# Editing an antibody Fv against an Acetoanaerobium ACT domain-containing protein

The target is an ACT domain-containing protein from Acetoanaerobium: MQTNVQVNLISGIDSALRAVTMLRRKGIKFYEISIYSTSLSLIIPIETESIVRAQLSKLSDIEVLVN

The starting Fv, numbered sequentially along each chain, is VH: EVQLQQSGPELEKPGASVKISCKASGYTFTDYYINWVKQSNGKSLEWIGNIDPEDGGTSYNQKFKGRATLTVDKSSSTAYMQLKSLTSEDSAVYYCARDSDDDMYFDYWGQGTTLTVSS VL: DIQMTQSPASLSASVGETVTITCRASKNIEFFVAWYQQKQGKSPQLLVYNSNKLVEGVPSRFSGSGSGTQFSLKINSLQPEDFGSYYCQHLLELPLTFGGGTKLEIK

All structures and outcomes here are computed predictions, untested by experiment.

## VL E93S

VL Glu93, in CDR-L3, packs against target Lys29 and forms a salt bridge with it. E93S may render the binder less potent at binding than the parent, the best design so far. The mutant cannot be placed reliably, plausibly because short, neutral serine cannot pair with the lysine's charge.

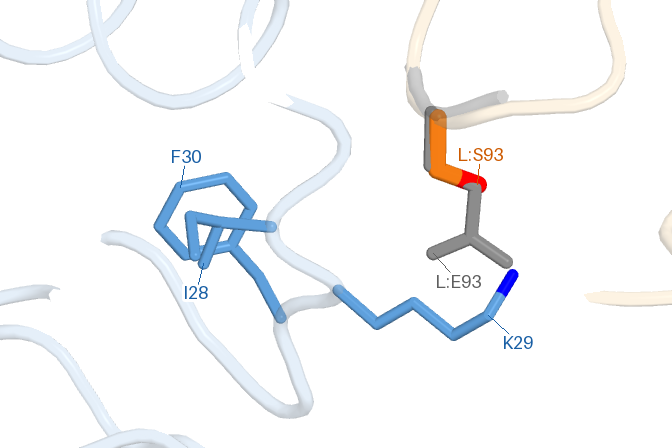
VL E93S overlaid on the parent pose near target Ile28, Lys29 and Phe30, with the old side chain gray, the new orange and target residues blue. The close-ups each come from a single predicted structure, whose polar contacts are dashed; the text follows the consensus of the predictions, so the two can differ.

## VH D103E + VL L92M

VH Asp103, in CDR-H3, forms a salt bridge with target Arg24 and a backbone hydrogen bond to Arg25. VL Leu92 grazes target Arg24 and Ile33. The mutant is predicted to underperform the parent, and its pose is uncertain. Glutamate keeps the charge, so its extra length or the flexible methionine may be responsible.

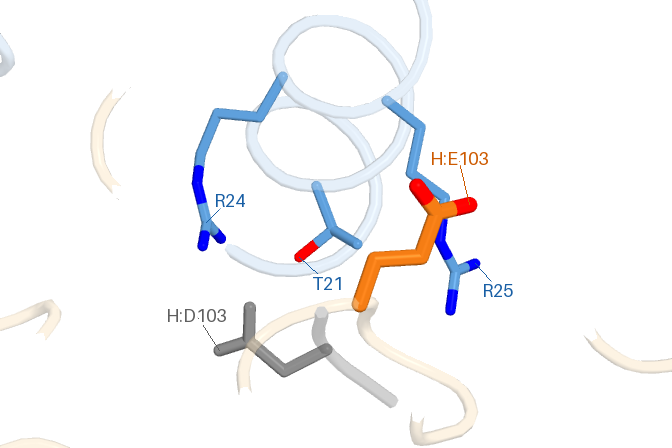
VH D103E on the parent pose, near target Thr21, Arg24 and Arg25.

## VH D103K + VL F32Y

VH Asp103 and VL Phe32, in CDR-L1, both contact target Arg24, by salt bridge and packing respectively. Relative to the parent, these edits weaken the predicted association. No dependable pose emerges. Lysine probably repels the arginines, although the tyrosine hydroxyl could also contribute.

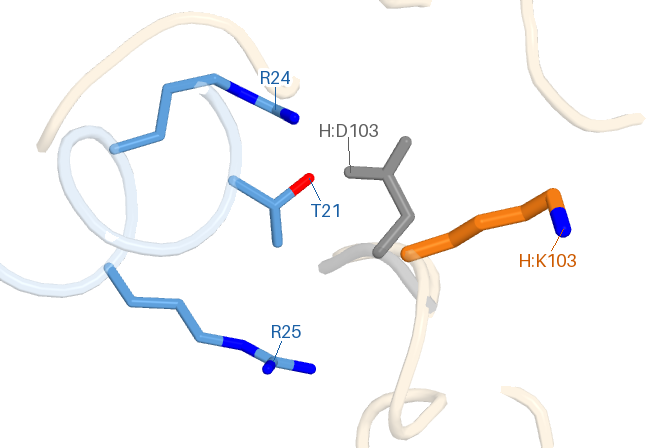
VH D103K on the parent pose, near target Thr21, Arg24 and Arg25.

## VH D102G + VL E93S

VH Asp102 only brushes target Thr21, while VL Glu93 pairs with target Lys29. With both edits in place, predicted affinity falls and the pose is unresolved. E93S is unfavorable alone and could explain this, leaving the glycine's effect unknown.

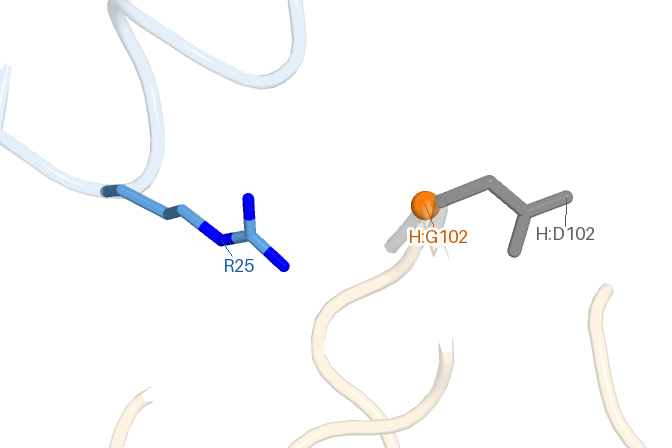
VH D102G on the parent pose, near target Arg25.

## VL E30R + L94R

VL Glu30 lightly touches target Ile33. VL Leu94 rests against target Gly27 and hydrogen-bonds to Lys29 through its own backbone. In this mutant, predicted binding is greatly diminished. Its placement is unreliable, and two added arginines are probably ill suited to an already basic surface.

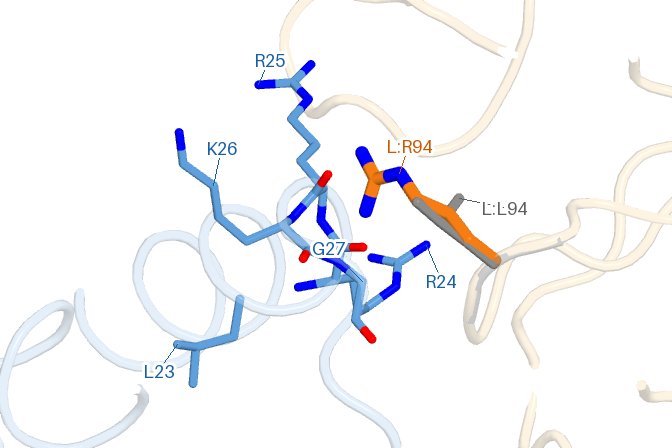
VL L94R on the parent pose, beside target Leu23 through Gly27.

## VH D99E

VH Asp99, in CDR-H3, forms a salt bridge with target Arg25. D99E may make the binder less potent than the parent. The model settles on no clear pose. Since the charge is unchanged, the carboxylate's exact position appears to matter.

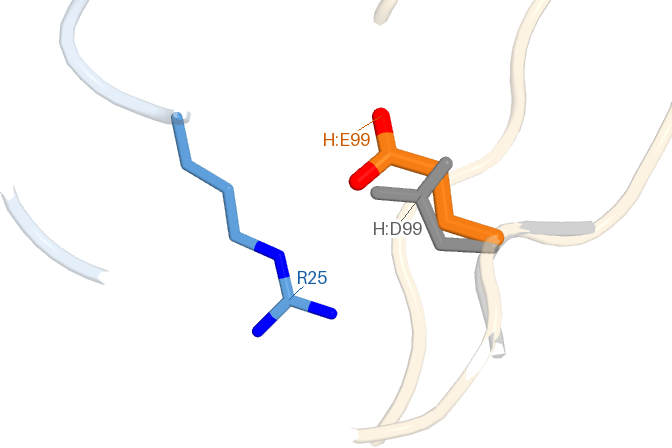
VH D99E on the parent pose, near target Arg25.

## VH D99R + S100N

VH Asp99 and Ser100 both hold target Arg25, the serine through a backbone hydrogen bond. The mutant is expected to bind far more weakly than the parent. Its contacts cannot be assigned, but replacing an ion pair with like charges is a likely cause. The asparagine's share is unknown.

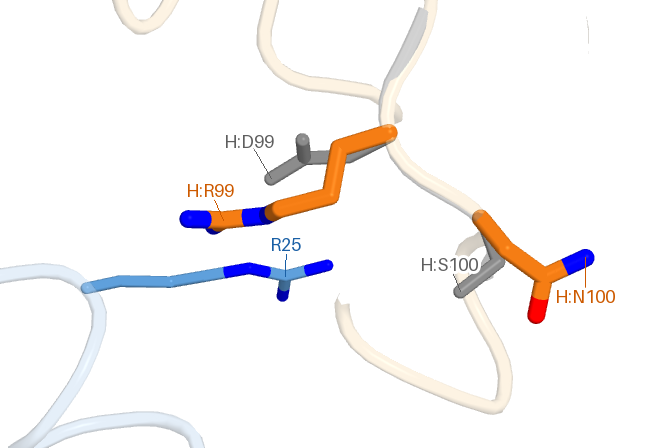
VH D99R + S100N on the parent pose, near target Arg25.

## VL L94D

VL Leu94 lies against the target loop at Gly27 and Lys29. Relative to the parent, L94D weakens the computed association and leaves the pose in doubt. Both charged replacements tried here occur in poorer mutants, suggesting that nonpolar packing matters more than complementing the nearby positive charge.

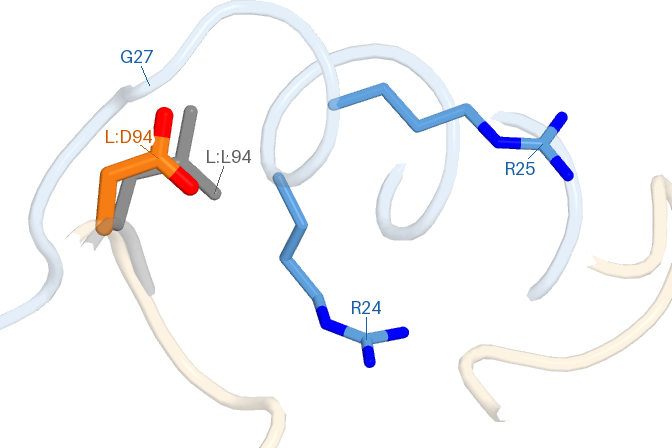
VL L94D on the parent pose, near target Arg24, Arg25 and Gly27.

## VH Y33W + M104Q

VH Tyr33, in CDR-H1, packs against target Arg25, and VH Met104 against both Arg24 and Arg25. When these edits are introduced, predicted affinity falls. No trustworthy pose results. Tryptophan may be too bulky, or glutamine too polar to pack along the arginines' aliphatic stems.

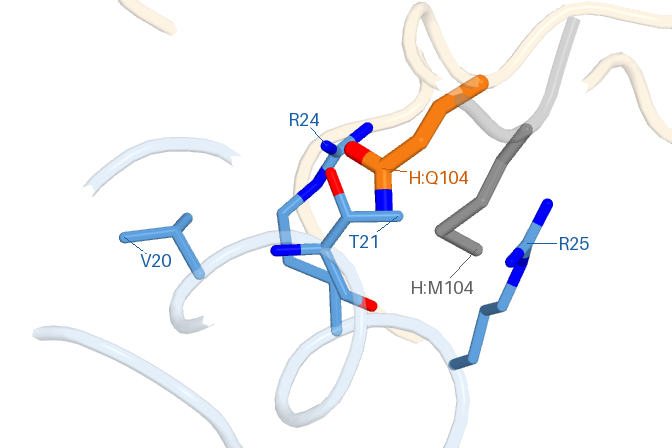
VH M104Q on the parent pose, near target Val20, Thr21, Arg24 and Arg25.

## VL K27Y

VL Lys27, in CDR-L1, hydrogen-bonds to the backbone of target Phe30. In the K27Y mutant, predicted binding is roughly preserved. Tyrosine makes no lasting target contact, so the hydrogen bond seems dispensable. The parent is retained.

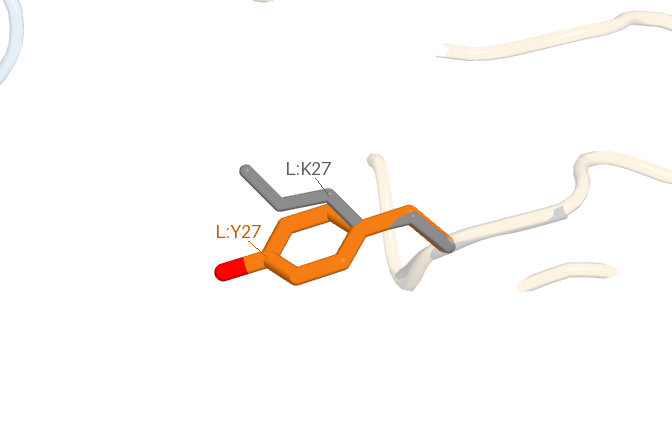
VL K27Y, with the parent overlaid on the mutant pose and no target residue close enough to draw.

## VH M104V

VH Met104 lies against target Arg24 and Arg25. M104V may leave the binder about as potent as the parent. Valine packs against Arg24 alone, so a smaller nonpolar group apparently suffices in this pose. The edit is not carried forward.

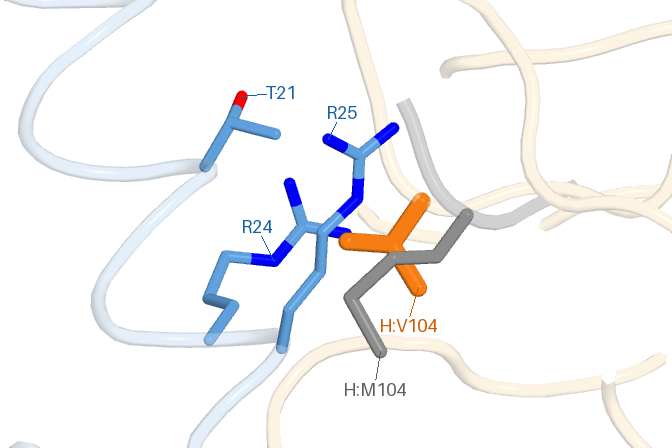
VH M104V near target Thr21, Arg24 and Arg25.

## VL S51A

VL Ser51, in CDR-L2, has no stable contact with the target. The binder with S51A is predicted to outbind the parent and replaces it. Alanine also stays clear of the target, although VH Asp99 gains packing against target Arg25. The effect is presumably indirect, and the contacts do not reveal its mechanism.

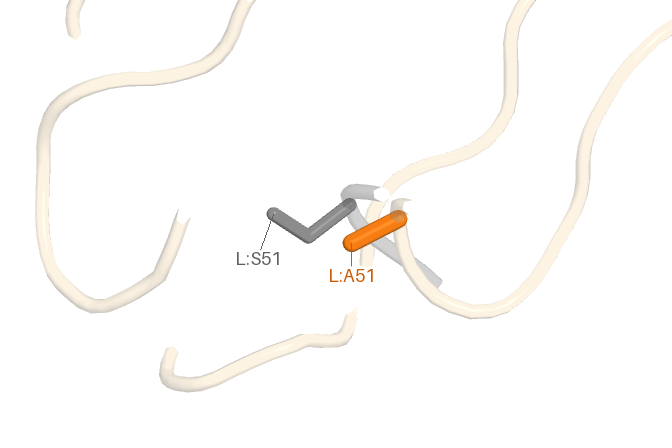
VL S51A, with no target residue close enough to draw.

## VH Y105D + VL E30V

In the current parent, neither VH Tyr105, in CDR-H3, nor VL Glu30 contacts the target consistently. Together, the edits strengthen the predicted association, and both are carried forward.

VL Val30 packs against target Ile33, while VH Asp105 makes no steady contact. The pose shifts: VH Asp99 leaves target Arg25 for a salt bridge with Arg24, and VH Tyr33 loses a hydrogen bond to target Lys26. VH Asp103 gains packing on target Thr21 and a backbone hydrogen bond to Arg24. Valine plausibly suits the hydrophobic strand, and aspartate the site's positive charge, but their contributions cannot be separated.

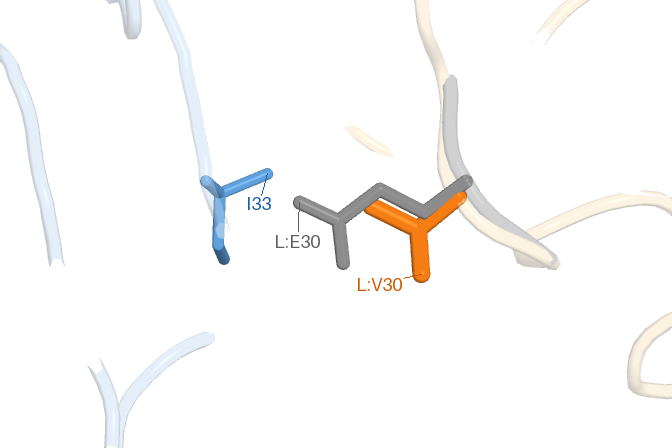
VL E30V near target Ile33, with the parent overlaid on the mutant pose.

## VH Y33K + VL L91M

VH Tyr33 packs against target Arg25, and the backbone of VL Leu91, in CDR-L3, hydrogen-bonds to target Arg24. With these edits, predicted affinity falls sharply and no reliable pose is found. Lysine puts a positive charge where a ring met arginine, and methionine may disturb the light-chain loop.

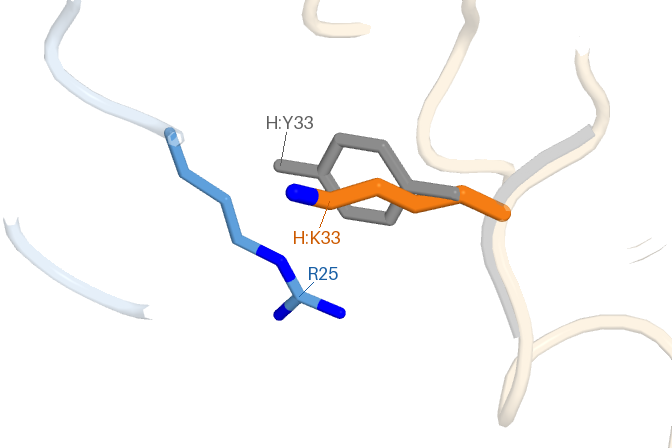
VH Y33K on the parent pose, near target Arg25.

## VL F31L + L91Q

VL Phe31 covers target Ile13, Leu17 and Ile35, while VL Leu91 bonds to target Arg24 through its backbone. Predicted binding is greatly diminished in this mutant, whose placement is uncertain. Leucine may be too small to span the hydrophobic patch, or polar glutamine may unsettle CDR-L3.

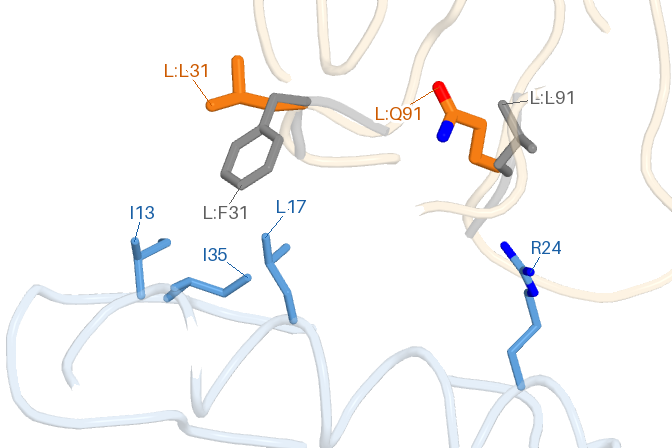
VL F31L + L91Q on the parent pose, near target Ile13, Leu17, Arg24 and Ile35.

## VH M104L

VH Met104 now packs against Leu17 and Thr21 on the target helix. M104L may render the binder far less potent than the parent. The mutant has no well-defined pose. Valine was tolerated in the earlier arrangement, so the shifted pose may specifically need methionine's flexible, unbranched chain.

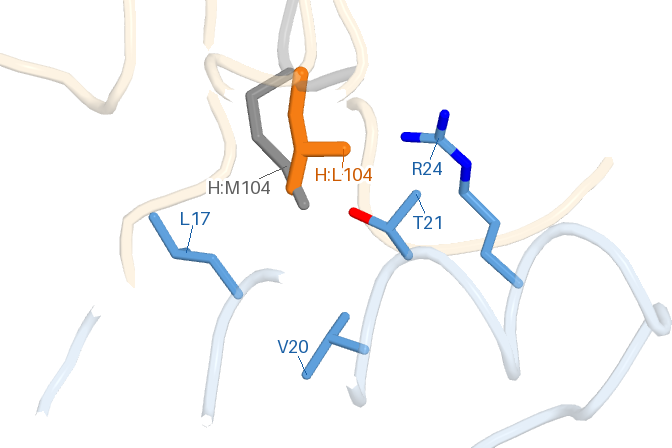
VH M104L on the parent pose, near target Leu17, Val20, Thr21 and Arg24.

## VL V30A + V55A

VL Val30 packs against target Ile33, whereas VL Val55, in CDR-L2, has no steady target contact. The mutant is predicted to outbind the parent, and both edits are kept.

VL Ala30 only skims target Ile33 and Ile35, and VL Ala55 stays out of the interface. VL Asn28 gains hydrogen bonds to target Glu32 and the backbone of Ile33. A smaller residue 30 may let CDR-L1 approach the strand, although V55A could act indirectly.

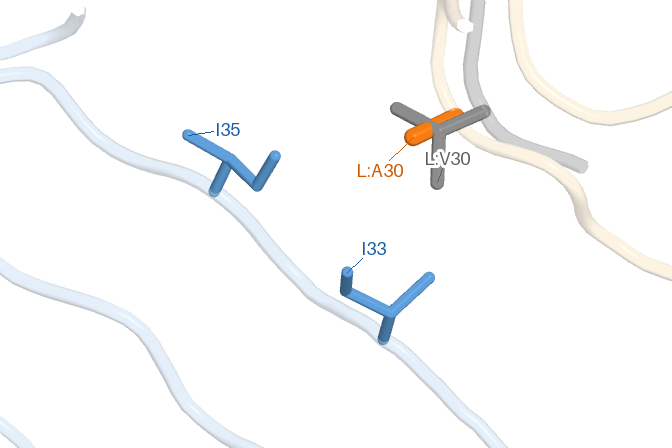
VL V30A near target Ile33 and Ile35.

## VL L91I

VL Leu91 hydrogen-bonds to target Arg24 through its backbone. Relative to the parent, L91I weakens the predicted association.

That bond survives, but the pose shifts. VH Tyr33 and Asp52 engage target Lys26, and VH Asn50 bonds to the backbone of target Arg25. Meanwhile, VH Asp102 loses its backbone bond to target Thr21, and VH Asp103 loses its Thr21 packing and backbone bond to Arg24. Isoleucine's beta branch may reposition the loops, with the new contacts failing to compensate.

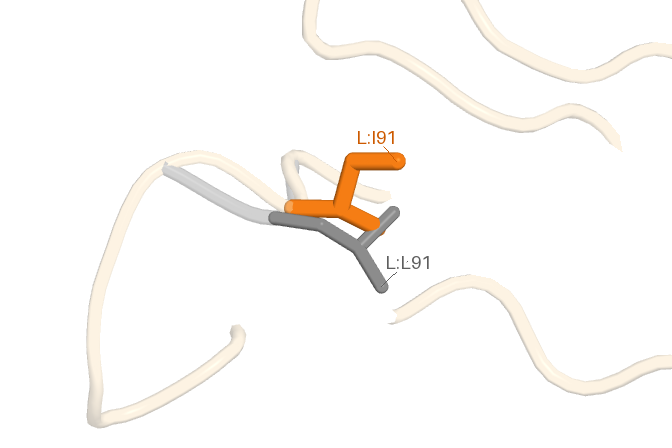
VL L91I, with the parent overlaid on the mutant pose and no target residue close enough to draw.

## Final design and target preferences

The best design carries VH Y105D and VL E30A + S51A + V55A. It is predicted to bind far better than the starting Fv, with moderate confidence in its interface.

Final sequences: VH: EVQLQQSGPELEKPGASVKISCKASGYTFTDYYINWVKQSNGKSLEWIGNIDPEDGGTSYNQKFKGRATLTVDKSSSTAYMQLKSLTSEDSAVYYCARDSDDDMDFDYWGQGTTLTVSS VL: DIQMTQSPASLSASVGETVTITCRASKNIAFFVAWYQQKQGKSPQLLVYNANKLAEGVPSRFSGSGSGTQFSLKINSLQPEDFGSYYCQHLLELPLTFGGGTKLEIK

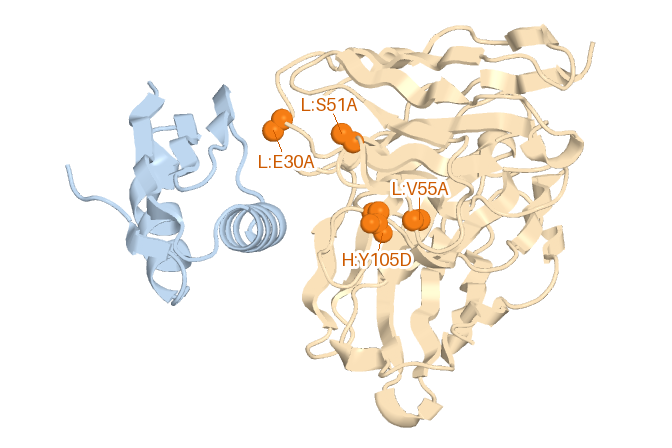
The final complex, with the target pale blue, the binder pale orange and side chains that differ from the start as orange spheres.

The predictions favor acidic residues facing the target's basic patch. In the final model, VH Asp103 pairs with target Arg25, which also packs against VH Tyr33, and VL Glu93 lies against target Lys29. Binder backbone bonds run from VH Asp102 to target Thr21, from VH Asp103 and VL Leu91 to Arg24, and from VL Leu94 to Lys29.

On the hydrophobic face, the models favor aromatic rings at VL 31 and 32, covering target Ile13, Leu17, Val20 and Ile35, and methionine at VH 104. Leucines at VL 91, 92 and 94 appear to suit CDR-L3. A small nonpolar residue at VL 30 accompanies hydrogen bonding from VL Asn28 to the target strand.

The predictions argue against adding positive charge near the target arginines, or putting serine at VL 93 or aspartate at VL 94. Even conservative edits can be costly: VH D99E, VH M104L and VL L91I each lower predicted binding on their own.